# Engineering an antibody Fv against an ASCH domain-containing protein

The target is an ASCH domain-containing protein from Micrococcales: MTDSDPSTVHFHQKHHEAIISGEKVTTVRWNESVRVGDATFVFDDHPTAEPLAGTITAVHQYRLDTLTAEQARQPPETDMQLFGQQLRENYYPDMPDDAVVEVAELSIRPAR

The starting Fv, numbered sequentially along each chain, is: VH: QVQLVQSGAEVKKPGSSVKVSCKASGGTFRKGTIHWVRQAPGQGLEWMGEIGLYSGLTDYNQRFKGRVTITADESTSTAYMELSSLRSEDTAVYYCARADLIFEFLLIIIWGQGTLVTVSS VL: DIVMTQTPLSLSVTPGQPASISCRSSQSLQYRYPSNILHWYLQKPGQSPQLLIYEASNRFSGVPDRFSGSGSGTDFTLKISRVEAEDVGVYYCMQDKRSPYTFGQGTKLEIK

Here is the predicted structure of the unmutated complex.
């Protein structure tokens, strides 16, 4: 049984360029229902960008306290302890130290 | 690692146009956003606009009322800002700056050295 | 447009003493609780601006821990616990929550 309706994934408007360019290929979420399949990427309050047809190609669950740069698709020298701290402080203040996060892989679907 | 090198100082007459270049080295040119920020003598920083290097999409501060045009040329790894209908109050140092993704945040981090444009009769 | 107002506009500090700079925005800079899209830059004499603090409170790489940022919503503060000679310059708060992106007027820090 599959859900054929595209999911909606929200981003701040600044992320539009990074996603379409392939600079941002993952999004790390906690306690948010992100599922594999077709998605609509919505760029909150973007003055001109329309919602973008995309795909969540994979969703991986990892312990935040052992999440590696490779698993998060971050540069190899990324301070992953700081990454996790800032994810908590800026987006998920109630996230426990032993949280399991979701790393969702992003892809753009061709237009037309 | 990424460096931004801007064109040299210019002296312009009122009513003319200026085009400042910003050449990037290091990193991948088609990733990121280039911003233009100016600073009049003894004054603060003023954001003029941006261009997405992959998309070519621009966003402009309406304060400039369509006098600003921002472009990029991938073949030369260079972004440009053109300001038309120059006035004496456009005398300023013009900076280019690049936004990059750090963790989950897009941040303006790398700045060019600045280009002084003097508008006088 | 979001207007950013800094106080004081000029600050003269004896080396080793603390400094505090206020930034107030005309609209909330909170994107999603508790995130605030507010940054602090330093422009040292004769140099281009450099990032100090991002997202209200996160020190950028290489920034000494005597710098700290705090605040939320419309009221933000940059503090230097012990001012050093190298801290001389003009400090700007900046928001990129909503276009056009805007800076505060700047606060000139001098050693007396």
């Amino acid at each position: 049984m599959t859900d054929s309706d595209p999911s909606t994934v929200h981003f701040h408007q600044k992320h539009h360029e990074a996603i379409i360019s392939g600079e941002k290929v993952t999004t790390v979420r906690w306690n948010e229902s992100v599922r594999v399949g077709d998605a609509t990427f919505v760029f909150d309050d973007h003055p001109t960008a329309e919602p973008l047809a995309g795909t969540i190609t994979a969703v991986h669950q990892y312990r935040l306290d052992t999440l590696t740069a490779e698993q998060a698709r971050q540069p190899p020298e990324t301070d992953m302890q700081l990454f996790g701290q800032q994810l908590r402080e800026n987006y998920y203040p109630d996230m426990p130290d032993d949280a399991v996060v979701e790393v969702a892989e992003l892809s753009i679907r061709p237009a037309r | 690692q990424v460096q931004l090198v801007q064109s040299g100082a210019e002296v312009k007459k009122p009513g003319s146009s200026v085009k400042v270049s910003c050449k990037a080295s290091g990193g991948t040119f088609r990733k990121g956003t280039i911003h233009w920020v100016r600073q009049a003598p003894g004054q603060g920083l003023e954001w003029m606009g941006e261009i997405g290097l992959y998309s070519g999409l621009t966003d402009y501060n309406q304060r400039f009322k369509g006098r600003v045009t921002i472009t990029a040329d991938e073949s030369t790894s260079t972004a440009y800002m053109e300001l038309s209908s120059l006035r004496s109050e456009d005398t300023a140092v013009y900076y280019c700056a690049r936004a990059d993704l750090i963790f989950e945040f897009l941040l303006i981090i790398i700045w060019g050295q600045g280009t002084l444009v003097t508008v006088s009769s | 447009d979001i207007v950013m107002t800094q106080t004081p506009l000029s600050l003269s500090v004896t080396p080793g003493q603390p400094a505090s700079i206020s930034c107030r925005s005309s609209q909330s800079l909170q994107y999603r609780y508790p995130s605030n899209i507010l940054h602090w830059y330093l422009q040292k004499p004769g140099q281009s601006p450099q990032l100090l603090i991002y997202e209200a409170s996160n020190r950028f790489s290489g920034v000494p821990d005597r710098f700290s940022g705090s605040g939320s919503g419309t009221d933000f503060t940059l503090k230097i616990s012990r001012v050093e000679a190298e801290d001389v310059g003009v400090y700007y708060c900046m928001q990129d929550k909503r276009s056009p992106y805007t800076f505060g007027q700047g606060t000139k820090l001098e050693i007396k």

All structures and changes in binding described here are computed predictions, not measurements.

## The loops facing target H12, E17 and N90

The first mutant combines heavy-chain Y to M at position 54 with light-chain Y to K at position 31 and P to K at position 34. It is predicted to bind less avidly than the starting design, which remains the incumbent, or best design so far. Heavy-chain M54 preserves the tyrosine's contacts. Light-chain K31, however, loses hydrogen bonds to target H12 and D44, and light-chain K34 no longer rests against target N90 and Y91, so the cost probably lies in the light chain.

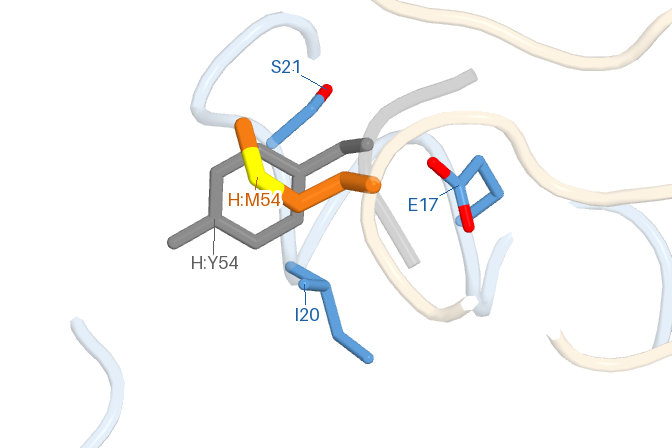
Heavy-chain Y to M at position 54 beside target E17, I20 and S21, with the old side chain gray, the new one orange and target residues blue. The close-ups each come from a single predicted structure, whose polar contacts are dashed; a bond that most other predictions lack is treated as absent in the text.

Once light-chain N to D at position 58 is introduced, the modelled binder becomes neither tighter nor weaker, and the incumbent stays. The similarly shaped aspartate still touches target Q86 and hydrogen-bonds to N90, apparently tolerating the nearby negative charge of target E89.

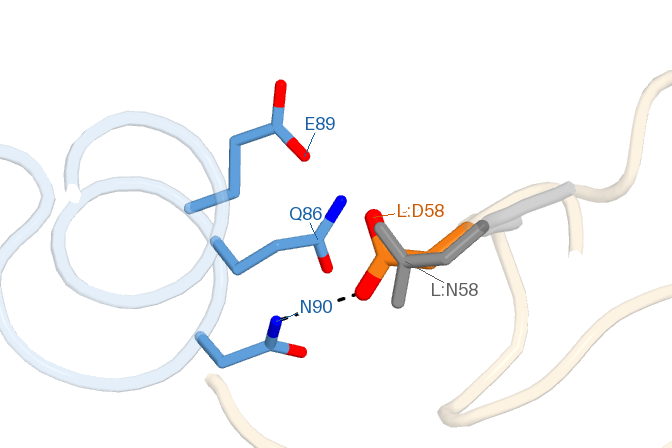
Light-chain N to D at position 58, with target Q86, E89 and N90.

Next come heavy-chain Y to I at position 54, S to Y at position 55 and L to S at position 101: predicted binding worsens sharply. In the incumbent, the first two positions engage the target helix at E17, while heavy-chain L101 lies against target E23 and K24. The mutant cannot be placed reliably on the target, so its contacts offer no explanation.

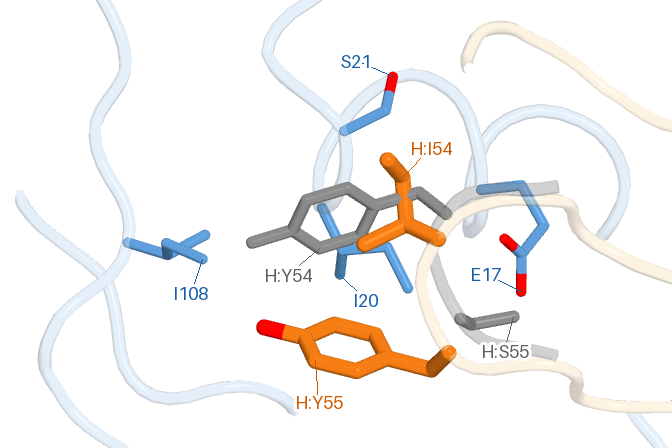
Heavy-chain Y to I at position 54 and S to Y at position 55, with target E17, I20 and S21.

The mutant with light-chain K to L at position 97 is expected to bind about as well as the incumbent and is not kept. Here the residue hydrogen-bonds to target H12 and Q13 through its backbone, which leucine supplies just as lysine does.

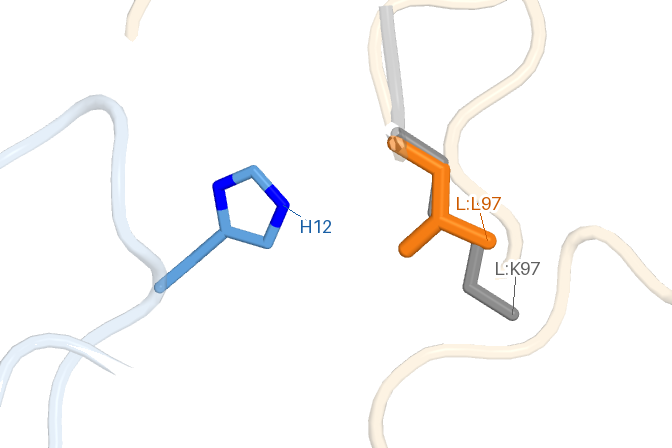
Light-chain K to L at position 97, with target H12.

With heavy-chain Y to F at position 54 and S to R at position 55, plus light-chain Y to R at position 101, predicted affinity is about unchanged, and the incumbent stands. Heavy-chain F54 still covers target I20 and S21, suggesting that the tyrosine hydroxyl is dispensable. Heavy-chain R55 trades a side-chain hydrogen bond to target E17 for packing against I20, while light-chain position 101 stays peripheral.

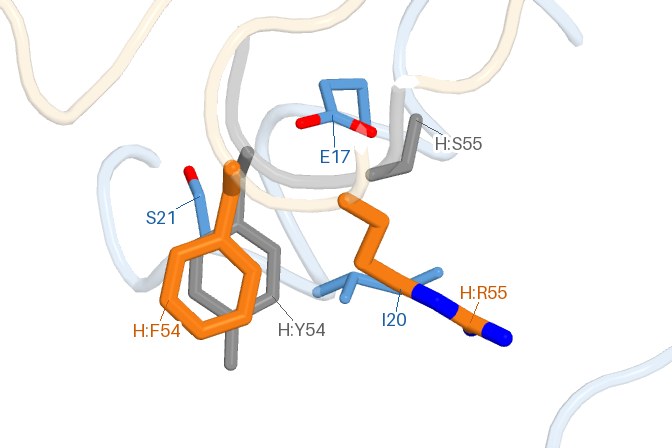
Heavy-chain Y to F at position 54 and S to R at position 55, with target E17, I20 and S21.

## Heavy-chain CDR-H2 and CDR-H3

Consider heavy-chain L to V at position 57 and F to L at position 103, with light-chain K to R at position 97: computed binding worsens. The heavy-chain F103 ring spans target T78, L82, F83 and Q86, whereas leucine reaches only F83. That lost packing plausibly outweighs a new salt bridge from light-chain R97 to target D45. Heavy-chain position 57 only grazes the target either way.

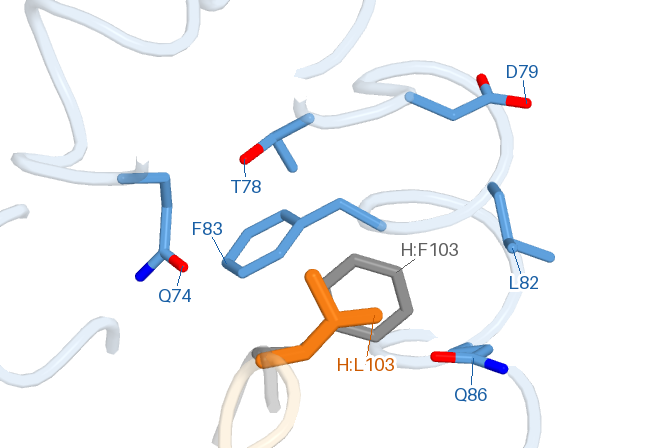
Heavy-chain F to L at position 103, with target T78, L82, F83 and Q86.

A mutant carrying heavy-chain G to I at position 52 and F to L at position 103, with light-chain Y to R at position 54, is predicted to bind far less avidly than the incumbent. It removes aromatic rings that contact target Q86 and adds bulk near target E17. No dependable complex emerges, leaving the cause unresolved.

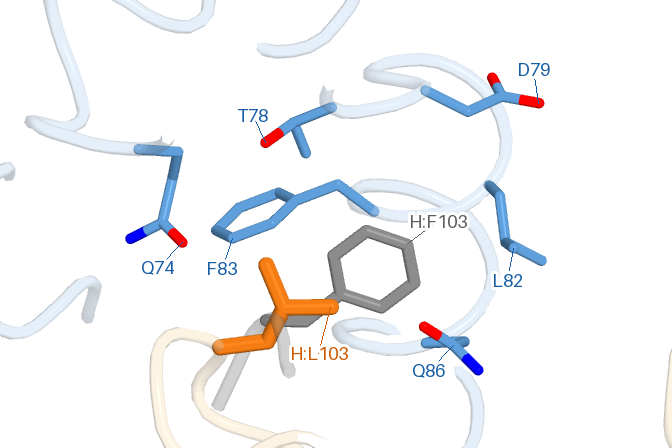
Heavy-chain F to L at position 103, among target Q74, T78, D79, L82, F83 and Q86.

Once heavy-chain G to I at position 52, S to K at position 55 and L to S at position 57 are introduced, the Fv becomes a weaker binder in the model. Heavy-chain I52 touches target E17 and heavy-chain K55 forms a salt bridge with it, but the backbone hydrogen bonds from heavy-chain positions 53 to 55 disappear. Replacing glycine may distort a loop that holds this glutamate with its main chain.

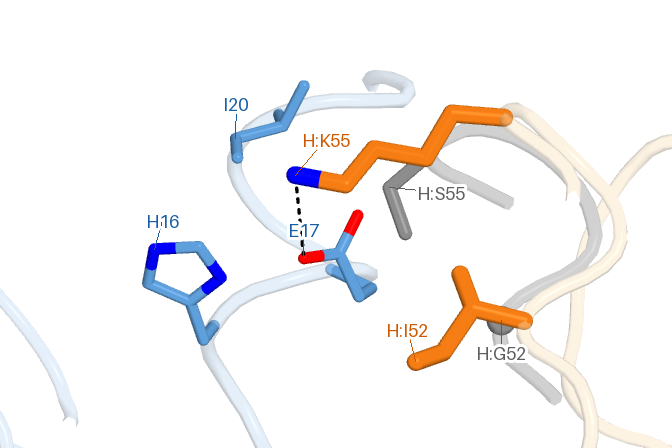
Heavy-chain S to K at position 55 and G to I at position 52, with target H16, E17 and I20.

The next mutations are heavy-chain L to I at position 106 and I to P at position 109, with light-chain N to D at position 58: predicted binding improves, and this mutant becomes the incumbent. Heavy-chain I106 keeps leucine's contacts with target K14 and H15, position 109 makes no lasting contact, and the light-chain mutation is neutral alone. Elsewhere, light-chain Y101 gains a hydrogen bond to target Q13, and heavy-chain D100 no longer sits near the like charge of target E23. The contacts do not reveal which mutation is responsible.

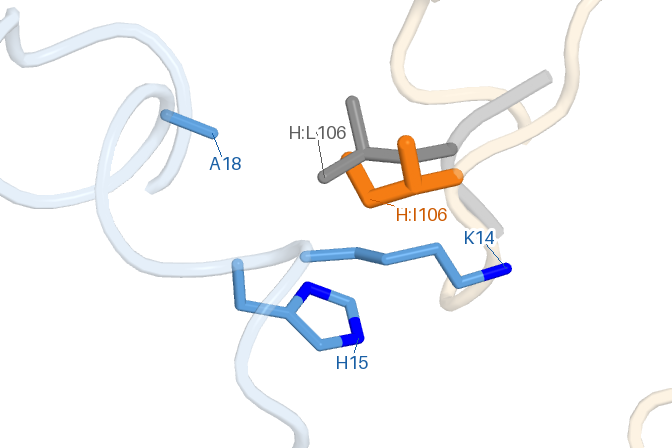
Heavy-chain L to I at position 106, with target K14, H15 and A18.

## The light-chain loops at target K14 and N90

The mutant with light-chain S to Q at position 35 is expected to bind more avidly than the incumbent and replaces it. Like serine, glutamine makes a main-chain hydrogen bond with target N90 and leans on Y91. The benefit may be indirect, since heavy-chain E104 now also packs against target Y91 and forms a backbone hydrogen bond to it.

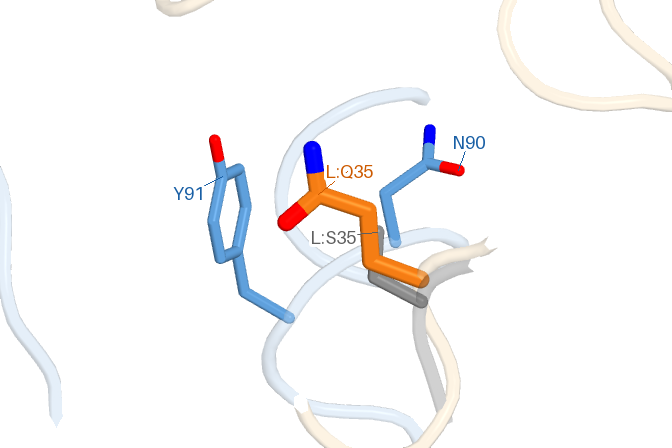
Light-chain S to Q at position 35, with target N90 and Y91.

Once light-chain D to K at position 58 is introduced, the predicted binder becomes much weaker. Lysine forms a salt bridge with target E89 and keeps the hydrogen bond to N90, but both it and light-chain Y54 lose their packing against target Q86. Asparagine and aspartate each preserve that packing, so fit seems to matter more here than complementary charge.

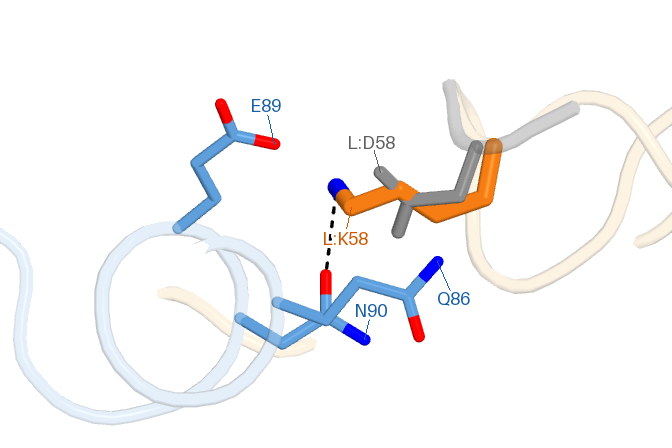
Light-chain D to K at position 58, with target Q86, E89 and N90.

Now take light-chain D to E at position 96: computed binding worsens. Either acid packs against target K14 and forms a salt bridge with it, so the contacts do not explain the loss. The longer side chain may simply be harder to accommodate.

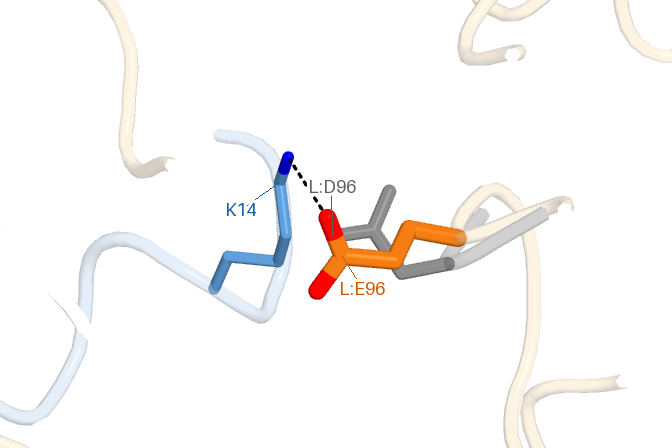
Light-chain D to E at position 96, with target K14.

A mutant with heavy-chain F to M at position 105, plus light-chain P to S at position 34 and E to Y at position 55, is predicted to bind less avidly than the incumbent. Light-chain S34 gains hydrogen bonds to the backbone of target N90 and Y91, and light-chain Y55 bonds to target K14. Yet the packing of the phenylalanine and proline rings against target N90 and Y91 is gone, and the polar contacts apparently do not compensate.

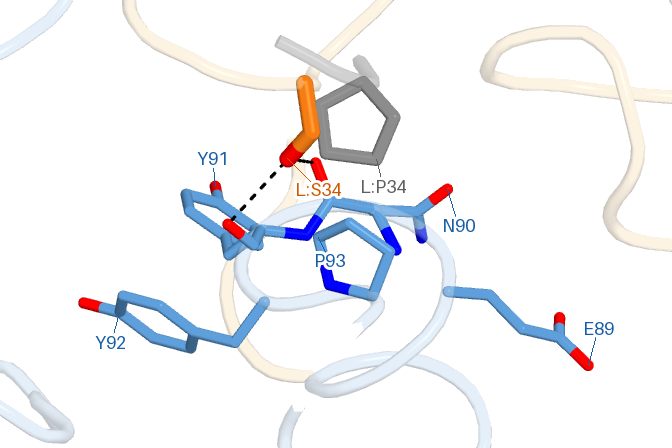
Light-chain P to S at position 34, with target N90, Y91 and P93.

## The surfaces around target D45 and F83

Next are heavy-chain L to N at position 53 and L to H at position 57, with light-chain S to Q at position 99: predicted binding improves, giving a new incumbent. Heavy-chain N53 retains the backbone hydrogen bond to target E17, while the other mutated residues make little or no contact. Their neighbours may supply the gain, as heavy-chain D59 now hydrogen-bonds to target H46 and light-chain K97 forms a salt bridge with target D45.

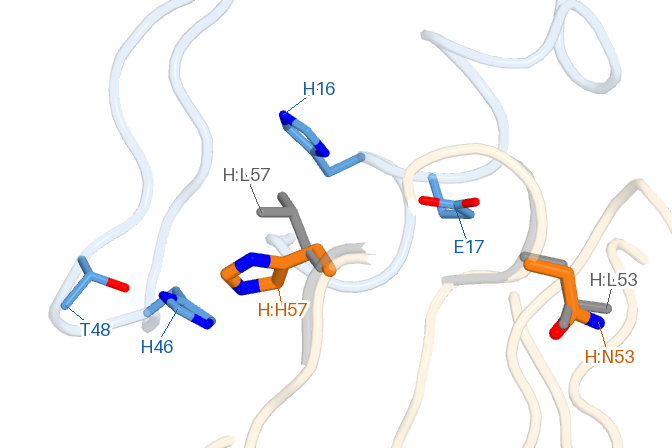
Heavy-chain L to N at position 53 and L to H at position 57, with target H16, E17, H46 and T48.

The mutant with heavy-chain F to K at position 103 is expected to bind far less avidly than the incumbent. Lysine gives up the packing against target T78, L82, F83 and Q86, along with a backbone hydrogen bond to Q74. A flexible, charged side chain appears poorly suited to this partly hydrophobic patch.

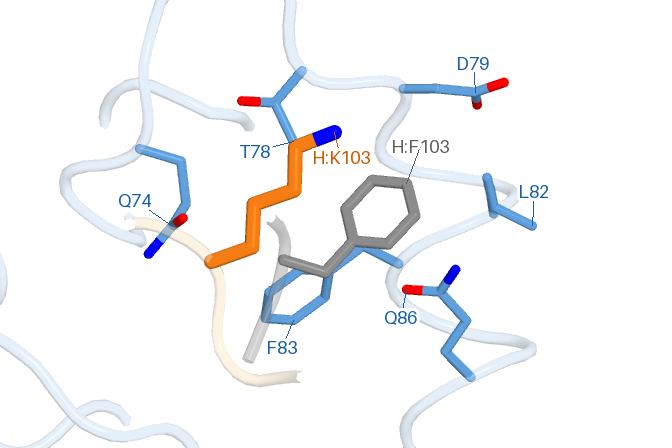
Heavy-chain F to K at position 103, with target Q74, T78, L82, F83 and Q86.

Once heavy-chain I to L at position 106 is combined with light-chain D to N at position 58 and K to L at position 97, the modelled binder becomes weaker. The reversions at 106 and 58 preserve local packing and hydrogen bonds, but light-chain L97 cannot form the salt bridge with target D45. That bridge is absent from the starting design, which may explain why leucine is harmless there, although the reversions could also contribute.

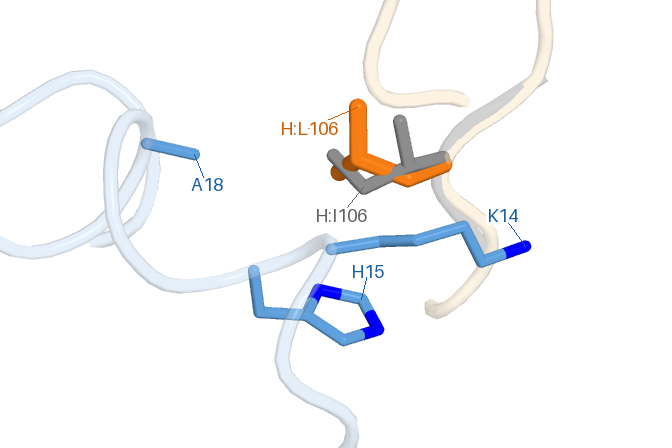
Heavy-chain I to L at position 106, with target K14, H15 and A18.

## The whole interface

The best design carries heavy-chain N53, H57, I106 and P109 with light-chain Q35, D58 and Q99. It is predicted to bind far better than the start, through a confidently modelled interface.

Its sequence is: VH: QVQLVQSGAEVKKPGSSVKVSCKASGGTFRKGTIHWVRQAPGQGLEWMGEIGNYSGHTDYNQRFKGRVTITADESTSTAYMELSSLRSEDTAVYYCARADLIFEFILIPIWGQGTLVTVSS VL: DIVMTQTPLSLSVTPGQPASISCRSSQSLQYRYPQNILHWYLQKPGQSPQLLIYEASDRFSGVPDRFSGSGSGTDFTLKISRVEAEDVGVYYCMQDKRQPYTFGQGTKLEIK

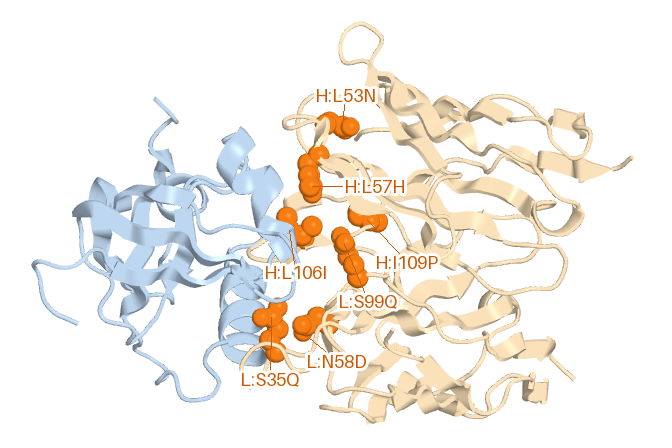
The final complex, with the target pale blue, the binder pale orange and side chains that differ from the start as orange spheres.

The predictions favor a broad aromatic side chain at heavy-chain position 103, against target L82 and F83. Combined mutants suggest, less firmly, keeping the rings of heavy-chain F105 and light-chain P34 against target N90 and Y91, light-chain Y31 beside target H12 and D44, and a heavy-chain CDR-H2 backbone free to hold target E17.

On the light chain, they favor glutamine at position 35, a short polar residue at 58, aspartate at 96 and probably lysine at 97 where it reaches target D45. They disfavor lysine at heavy-chain 103 or light-chain 58, a longer acid at light-chain 96, and new salt bridges that come at the expense of existing packing or backbone hydrogen bonds.